The target is a putative single-stranded DNA binding protein from Caulacanthus, possibly one domain of it: MNVFIVTCKIISQPRLLRYKKKPLTTVIVLLYNNKTDKPLYHVTASARGKLGAELFHLYKQGDLVIVEGTIEIKKEKIYLNSSYPKNVKTINLKIITIHPTHHILEFKT

The starting binder is a nanobody: QVQLVESGGGLVQPGGSLRLSCAASGFPIYYLEMYWVRQAPGKGPEWLSHMEEYDGTTKYTDSVKGRFTISRDNAKNTLYLQMNSLKPDDTAVYYCVALGLFSPPRIYWGQGTQVTVSS

Co-folded model of the target and the binder:
């Protein structure tokens, strides 16, 4: 199991997908690589249960967070339309823990 | 939810120019792979050009290379297609398409804008 800790920027509104079985919240985040000037990827991040509810209610687009989680990489063929296939690689970040950064106590002045 | 709205189509004489715009909302196009596609009546779609997310690397099909230029303005969240040296064969509905490499991948289509090249 590959678990890592990464700084992410939330770049979409969190979406709550399930309520009765357990909350599942998804969000798009931008992952940063400390070894380059370029962002690595935008990925879908997900959280379940209590953490899913926290992600949905307590975080918003623009937030900078620290995430502990695991990454799944899926290679798939998609069709942009019926006659245009494309091989793509998608990344899902399964969140184990999420924290706001200490540096994000913003002074609103 | 990404929404795409094309504009700038119209009637133009052969040899003329048009600039199409695709105003995007709901997500920054900087993170999307953006395409221009056209479809003439009774024909299959033709994928003309795309711009990759982030660095904006561009690709063109041979039929438009040298005549058409894809570009974007990330501050306005707008994609453009500059079309020069237009020919009657360029007559079609032009669509803006976005691919988001989310999990799962998502594809967004605009409504299209008509371009007619005729004397």
């Amino acid at each position: 199991m590959n678990v890592f800790i990464v700084t992410c920027k939330i770049i979409s509104q969190p979406r709550l997908l399930r309520y009765k079985k357990k909350p599942l919240t998804t969000v798009i985040v931008l992952l940063y690589n400390n070894k380059t000037d370029k962002p690595l990827y935008h990925v879908t991040a997900s959280a379940r249960g209590k953490l899913g509810a926290e992600l949905f209610h307590l975080y918003k687009q623009g937030d900078l967070v620290i995430v502990e989680g695991t990454i799944e990489i899926k290679k798939e063929k998609i069709y942009l339309n019926s006659s245009y296939p494309k091989n793509v690689k998608t990344i899902n970040l399964k969140i184990i823990t999420i924290h706001p950064t200490h540096h994000i106590l913003e002074f609103k002045t | 939810q990404v929404q795409l709205v094309e504009s700038g189509g119209g009637l133009v004489q052969p040899g003329g120019s048009l600039r199409l715009s695709c105003a995007a909302s709901g997500f920054p196009i900087y993170y999307l792979e953006m395409y221009w596609v056209r479809q003439a009546p009774g024909k299959g779609p033709e994928w003309l050009s795309h711009m990759e997310e982030y660095d904006g690397t561009t690709k063109y099909t041979d039929s438009v290379k040298g005549r058409f230029t894809i570009s974007r303005d990330n501050a306005k969240n707008t994609l453009y297609l500059q079309m020069n040296s237009l020919k009657p064969d360029d007559t079609a509905v032009y669509y803006c398409v976005a691919l988001g490499l989310f999990s799962p991948p998502r594809i967004y289509w605009g409504q299209g804008t008509q371009v007619t090249v005729s004397s």

The site lies mostly on the target's strands. Binder F27, Y31, Y54 and F102 cover a patch around target I11, I28 and H42, while binder Y35, W47, L99 and I107 gather around target L80. Numbering is sequential along each chain and follows no antibody scheme. All structures and outcomes here are computed, and none has been confirmed by experiment. Each trial alters the working design, the best so far, beginning with the starting nanobody.

What is the verdict on L101G? Unfavourable, with far weaker predicted binding. L101, in the binder's CDR3 loop, rests against target V88, and glycine has no side chain to offer in its place. The variant cannot be placed reliably on the target, so lost hydrophobic contact and a floppier loop are only possible explanations.

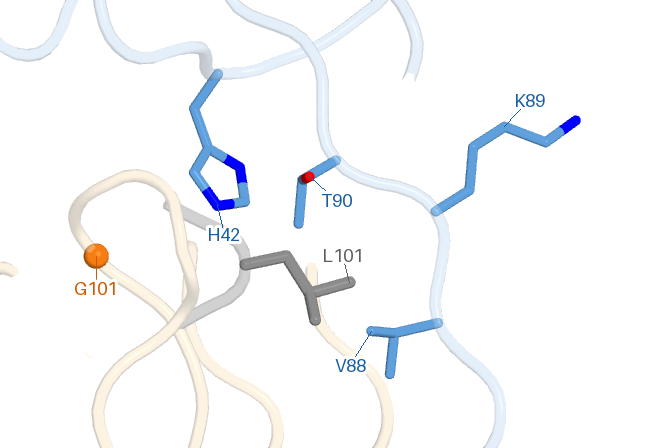
L101G laid onto the earlier design's pose near target H42, V88 and T90, with the old side chain gray, the new residue orange and the target's residues blue. Throughout, dashed lines are the polar contacts of just the one model drawn; the text goes by what most predictions agree on, which may be fewer bonds.

Is L99P+F102Y harmful or helpful to the modelled complex? Very harmful. In the working design, CDR3 residue L99 touches target I78, L80 and K86, and binder F102 touches target I28 and H42. Proline restricts the backbone and tyrosine adds a polar hydroxyl, but this trial gives no dependable structure and cannot separate their effects.

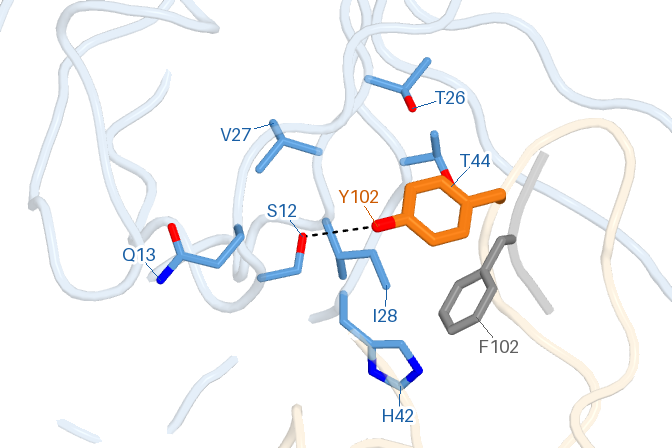
The F102Y substitution of this pair, with target I28, H42 and T44 among its neighbours.

Will the target be bound less tightly after E33D? Yes, much less tightly, by prediction. E33 in CDR1 forms a salt bridge with target K86. Aspartate keeps the charge but is one carbon shorter, so it may fit less well, although the variant's position is too uncertain to tell.

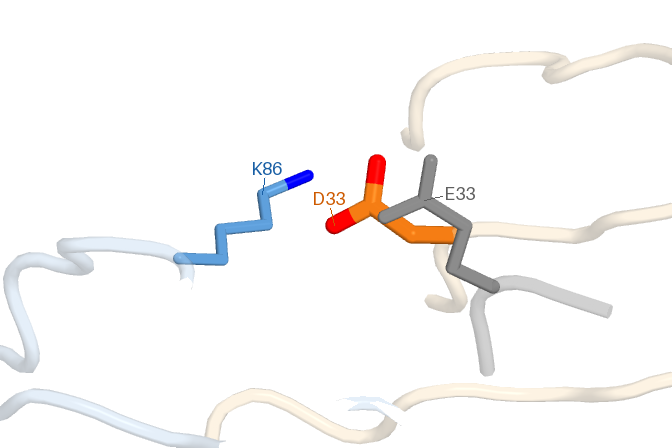
E33D beside target K86.

Does F102Y alone hurt binding? Yes, predicted binding suffers badly, and no convincing pose emerges. The ring that lay against target I28 and H42 gains only a hydroxyl, which suggests that this spot lacks either the room or a hydrogen-bond partner for it. The substitution is damaging even without L99P.

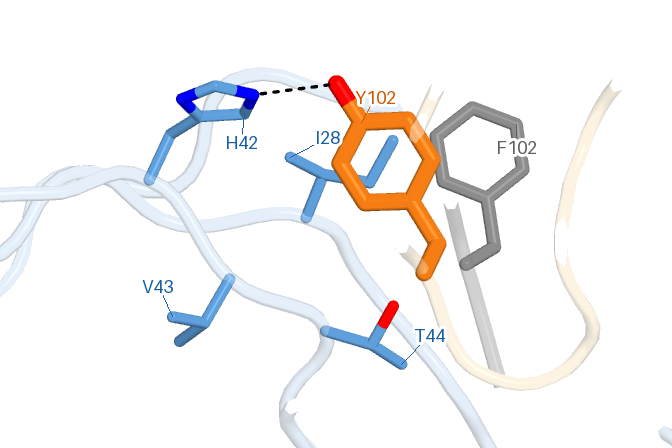
F102Y among target I28, H42, V43 and T44.

Relative to the working design, is L99Y+R106F a tighter or a looser binder? Far looser, as modelled. Within CDR3, a bulky tyrosine replaces the leucine against target I78, L80 and K86, while phenylalanine removes a positive charge close to target R15. Crowding at binder position 99 could outweigh any relief from repulsion, but the new contacts are unresolved and either change could be responsible.

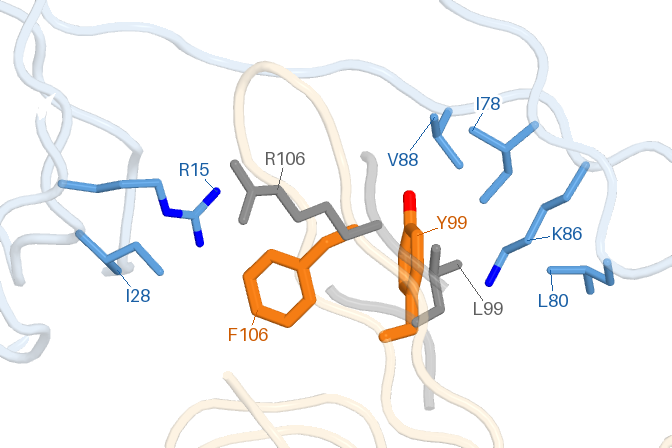
L99Y+R106F with target R15, I78, L80 and K86.

What happens to binding in the L99I variant? It is predicted to fall sharply, leaving no trustworthy pose. Isoleucine matches leucine in size and is also hydrophobic, but it branches closer to the backbone. The fit against target I78, L80 and K86 therefore seems to depend on shape.

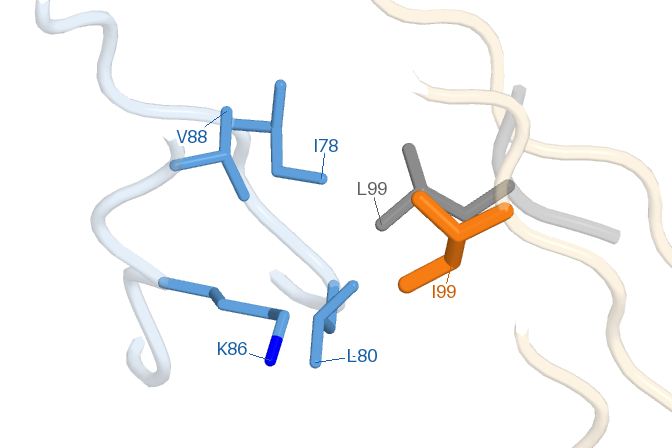
L99I beside target I78, L80, K86 and V88.

What is the verdict on I107G? Strongly unfavourable for computed binding. I107 in CDR3 leans on target L80. Glycine probably gives up that hydrophobic cover and loosens the loop, though the resulting complex is too uncertain to confirm it.

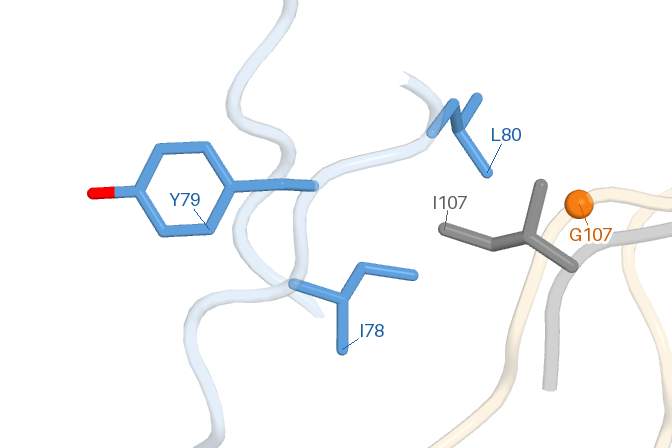
I107G near target I78, Y79 and L80.

Is E53S harmful or helpful to the complex? Helpful in the prediction, so it enters the working design. E53 in CDR2 only grazes target H42, and serine makes no lasting target contact. Elsewhere, binder E33 loses its salt bridge to target K86. These contacts do not explain the gain, though removing a charge from the edge of the interface may contribute.

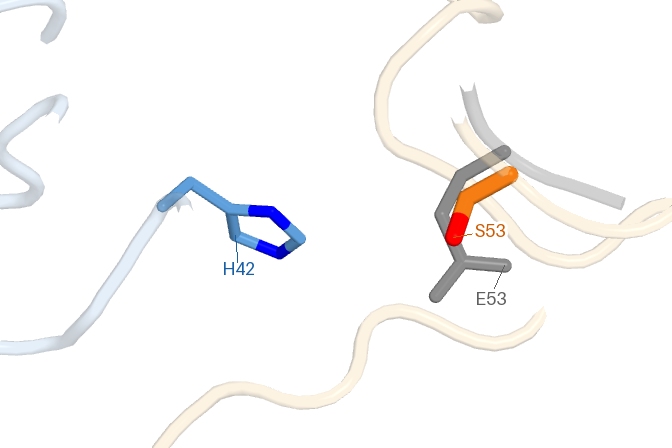
E53S with target H42.

Will the target be held less tightly after S103R? Yes, the modelled hold is far weaker. S103 in CDR3 touches target T44 and hydrogen-bonds to it through the backbone. Arginine preserves this, reaches target K74, T90 and N92, and forms salt bridges with target E72 and E76. However, binder F27, Y31 and W47 lose contact with target I28, I11 and N81, respectively. The long side chain may win its local contacts by unseating the rest of the binder.

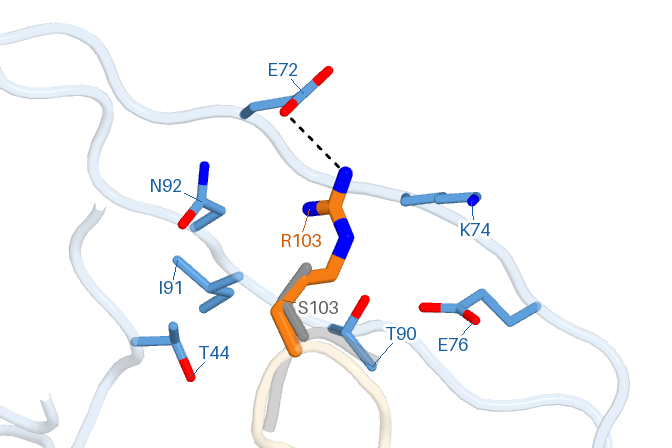
S103R among target T44, E72, K74, E76, T90 and N92.

Does Y31K+L99I hurt binding? Yes, it is predicted to do so severely, and the binder has no reliable placement. Y31 in CDR1 lies against target I11, L30 and H42, a patch that probably suits a ring better than a charged lysine. Since L99I was already damaging alone, the lysine's share is unknown.

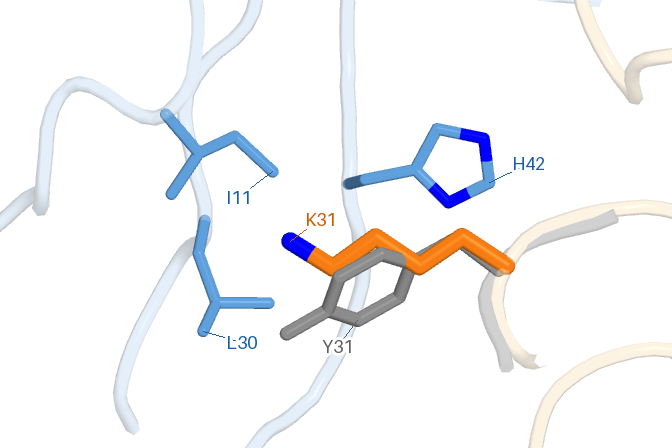
Y31K from this pair, laid onto the earlier design's pose near target I11, L30 and H42.

Is the R106D variant a tighter or a looser binder than the working design? Much looser, by computation. Binder R106 sits near the equally positive target R15, so aspartate could in principle turn repulsion into attraction. No credible pose is available to explain the loss, but reversing the charge is evidently not enough.

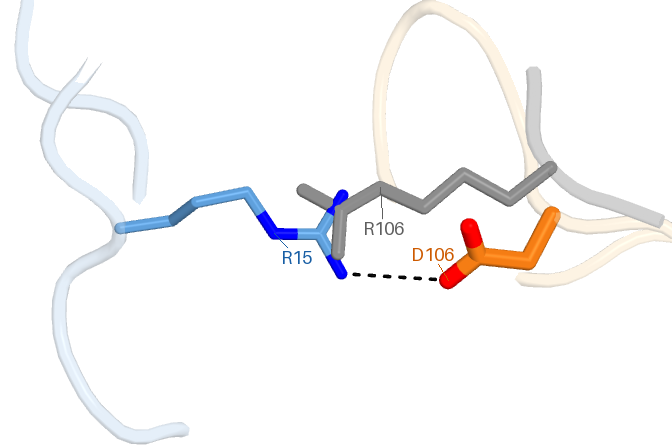
R106D with target R15.

What happens to binding with S103A? It is expected to rise, and S103A joins E53S in the working design. Alanine keeps both the packing against target T44 and the backbone hydrogen bond, which needs no serine hydroxyl. The unchanged contacts leave the gain unexplained, but together with the arginine result it suggests that a small, nonpolar side chain suits this spot.

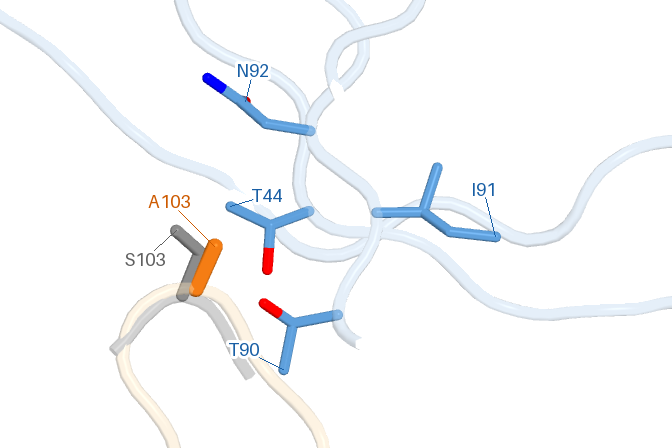
S103A beside target T44, T90, I91 and N92.

What is the verdict on R106E+I107V? Favourable: predicted binding improves, and both substitutions are carried forward. Glutamate forms a salt bridge with target R15, where arginine faced a like charge. The smaller valine still touches target L80, and binder framework residue W109 gains a hydrogen bond to that leucine's backbone. Glutamate may have reach that aspartate lacked, but neither substitution is tested alone, so the credit belongs to the pair.

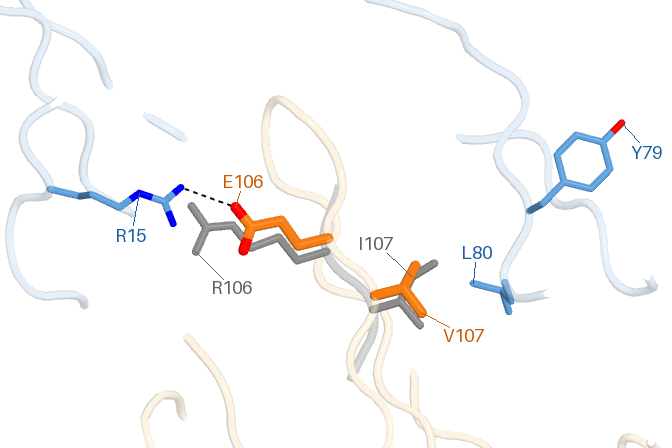
R106E+I107V with target R15, Y79 and L80.

Is Y31D+Y54S harmful or helpful to the modelled complex? Very harmful. Binder Y54, in CDR2, lies against target Y41 and H42 and hydrogen-bonds to the histidine's side chain and backbone, whereas serine keeps no stable contact. Binder D31 takes over those interactions but gives up the contacts Y31 made with target I11 and L30. Binder F27 and P28 now meet target H42 as binder F102 leaves it, and binder Y35 meets target K86. This rearrangement apparently cannot replace the aromatic packing.

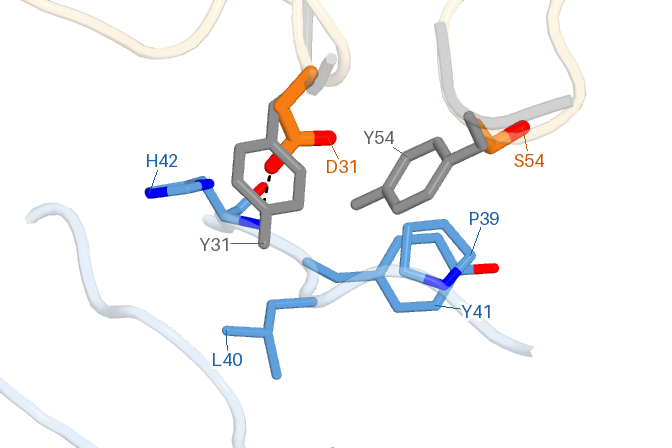
Y31D+Y54S near target L40, Y41 and H42, with the old binder laid onto the new pose.

Will the target be bound less tightly after T57D? No, about equally tightly in the prediction, and the working design keeps threonine. Neither side chain at this CDR2 position engages the target consistently, which probably explains why the added charge matters so little.

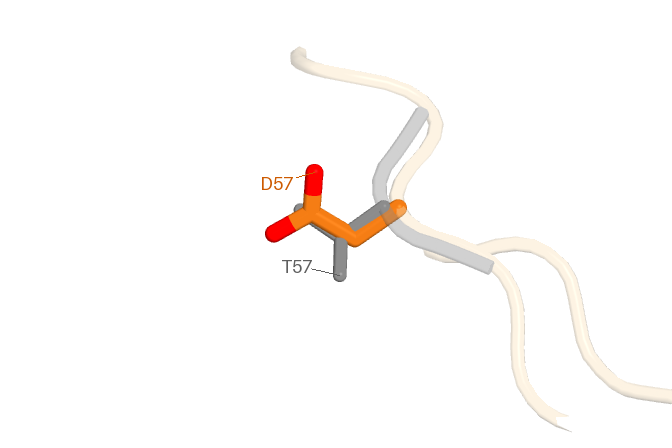
T57D, with no target residue close enough to be drawn.

Does L99I hurt binding in the present working design? Yes, computed binding drops steeply. Leucine touches target I78, L80 and K86, but isoleucine retains only L80. Binder Y35 also loses target L80, and binder W47 loses target N81 and Y84, although binder P105 gains target V88. Moving the branch point appears to disturb the whole surrounding cluster.

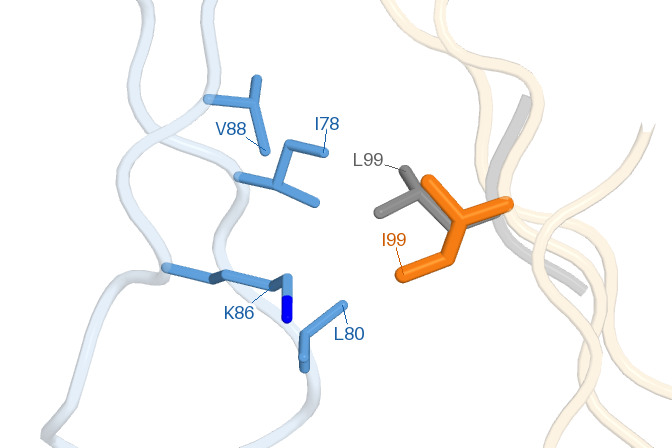
L99I with target I78, L80, K86 and V88.

Is P28S+T57D a tighter or a looser binder than the working design? Neither: predicted affinity is about the same, and the pair is not kept. These CDR1 and CDR2 positions make no persistent target contact before or after. Binder Q1 gains a hydrogen bond to target R15, with no evident benefit.

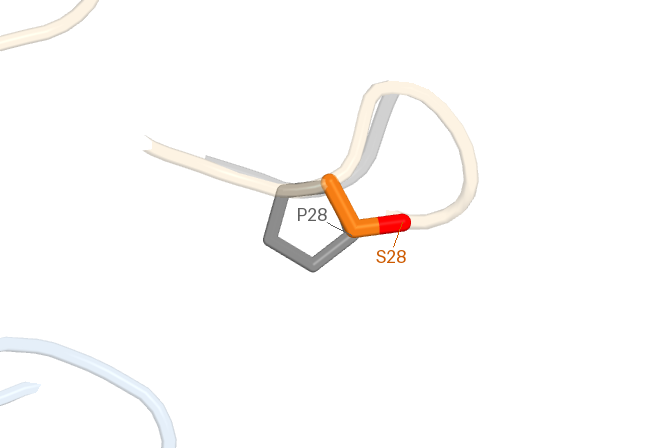
P28S from this pair, with no target residue near enough to be drawn.

What happens to binding in the Y31I+Y54K variant? It is predicted to go down. Binder I31 keeps target I11 and H42, trades target L30 for I28, and makes a backbone hydrogen bond to H42. Binder K54 loses the tyrosine's hold on target Y41 and H42, while binder F27 and F102 part from target I11 and H42, respectively. Losing the Y54 interactions is a plausible cause, though the two substitutions are not separated.

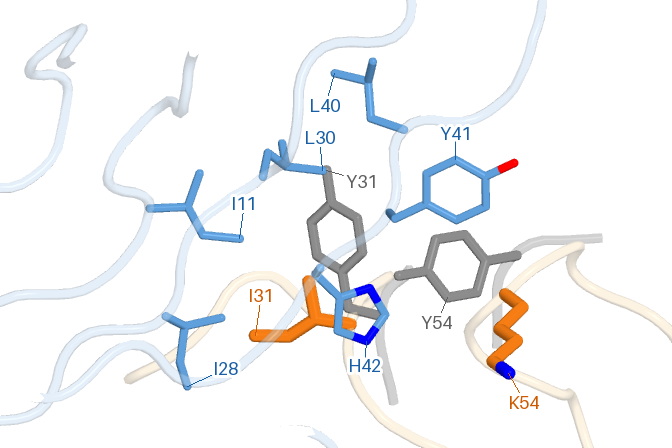
Y31I+Y54K among target I11, I28, L30, Y41 and H42.

The best design overall is E53S+S103A+R106E+I107V, which is predicted to bind far better than the starting nanobody, with moderate confidence in its modelled interface: QVQLVESGGGLVQPGGSLRLSCAASGFPIYYLEMYWVRQAPGKGPEWLSHMESYDGTTKYTDSVKGRFTISRDNAKNTLYLQMNSLKPDDTAVYYCVALGLFAPPEVYWGQGTQVTVSS

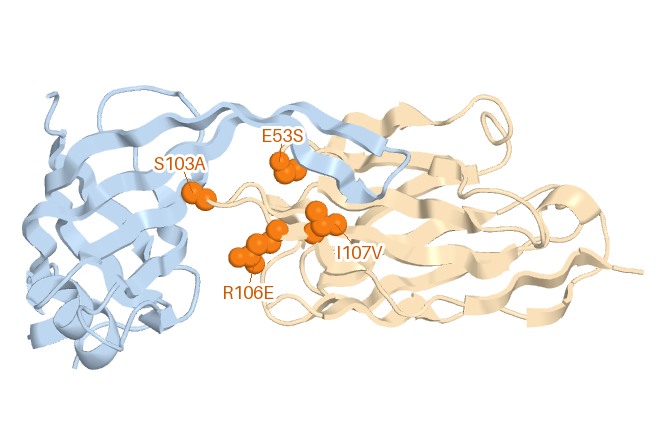
The whole final complex, with the target pale blue, the binder pale orange and the side chains that differ from the start as orange spheres.

For this target, the predictions favour aromatic side chains around target I11, I28 and H42. Binder F27, Y31, Y54 and F102 supply them, with Y54 adding hydrogen bonds. The evidence is most direct for phenylalanine over tyrosine at binder position 102, since Y31 and Y54 were changed only in paired substitutions. Around target I78, L80 and V88, the predictions favour closely fitting hydrophobic residues: leucine at binder positions 99 and 101 and valine or isoleucine at 107, supported by binder Y35, W47 and P105.

They also favour a small alanine at binder position 103, with its backbone bonded to target T44, and serine over glutamate at binder position 53. Glutamate at binder position 106 suits target R15, at least alongside binder V107. The binder changes to avoid are glycine at 101 or 107, isoleucine at 99, tyrosine at 102, arginine at 103, aspartate at 33 or 106, and replacing Y31 and Y54 together. In these models, preserving the fit across both patches appears to count for more than adding contacts at one position.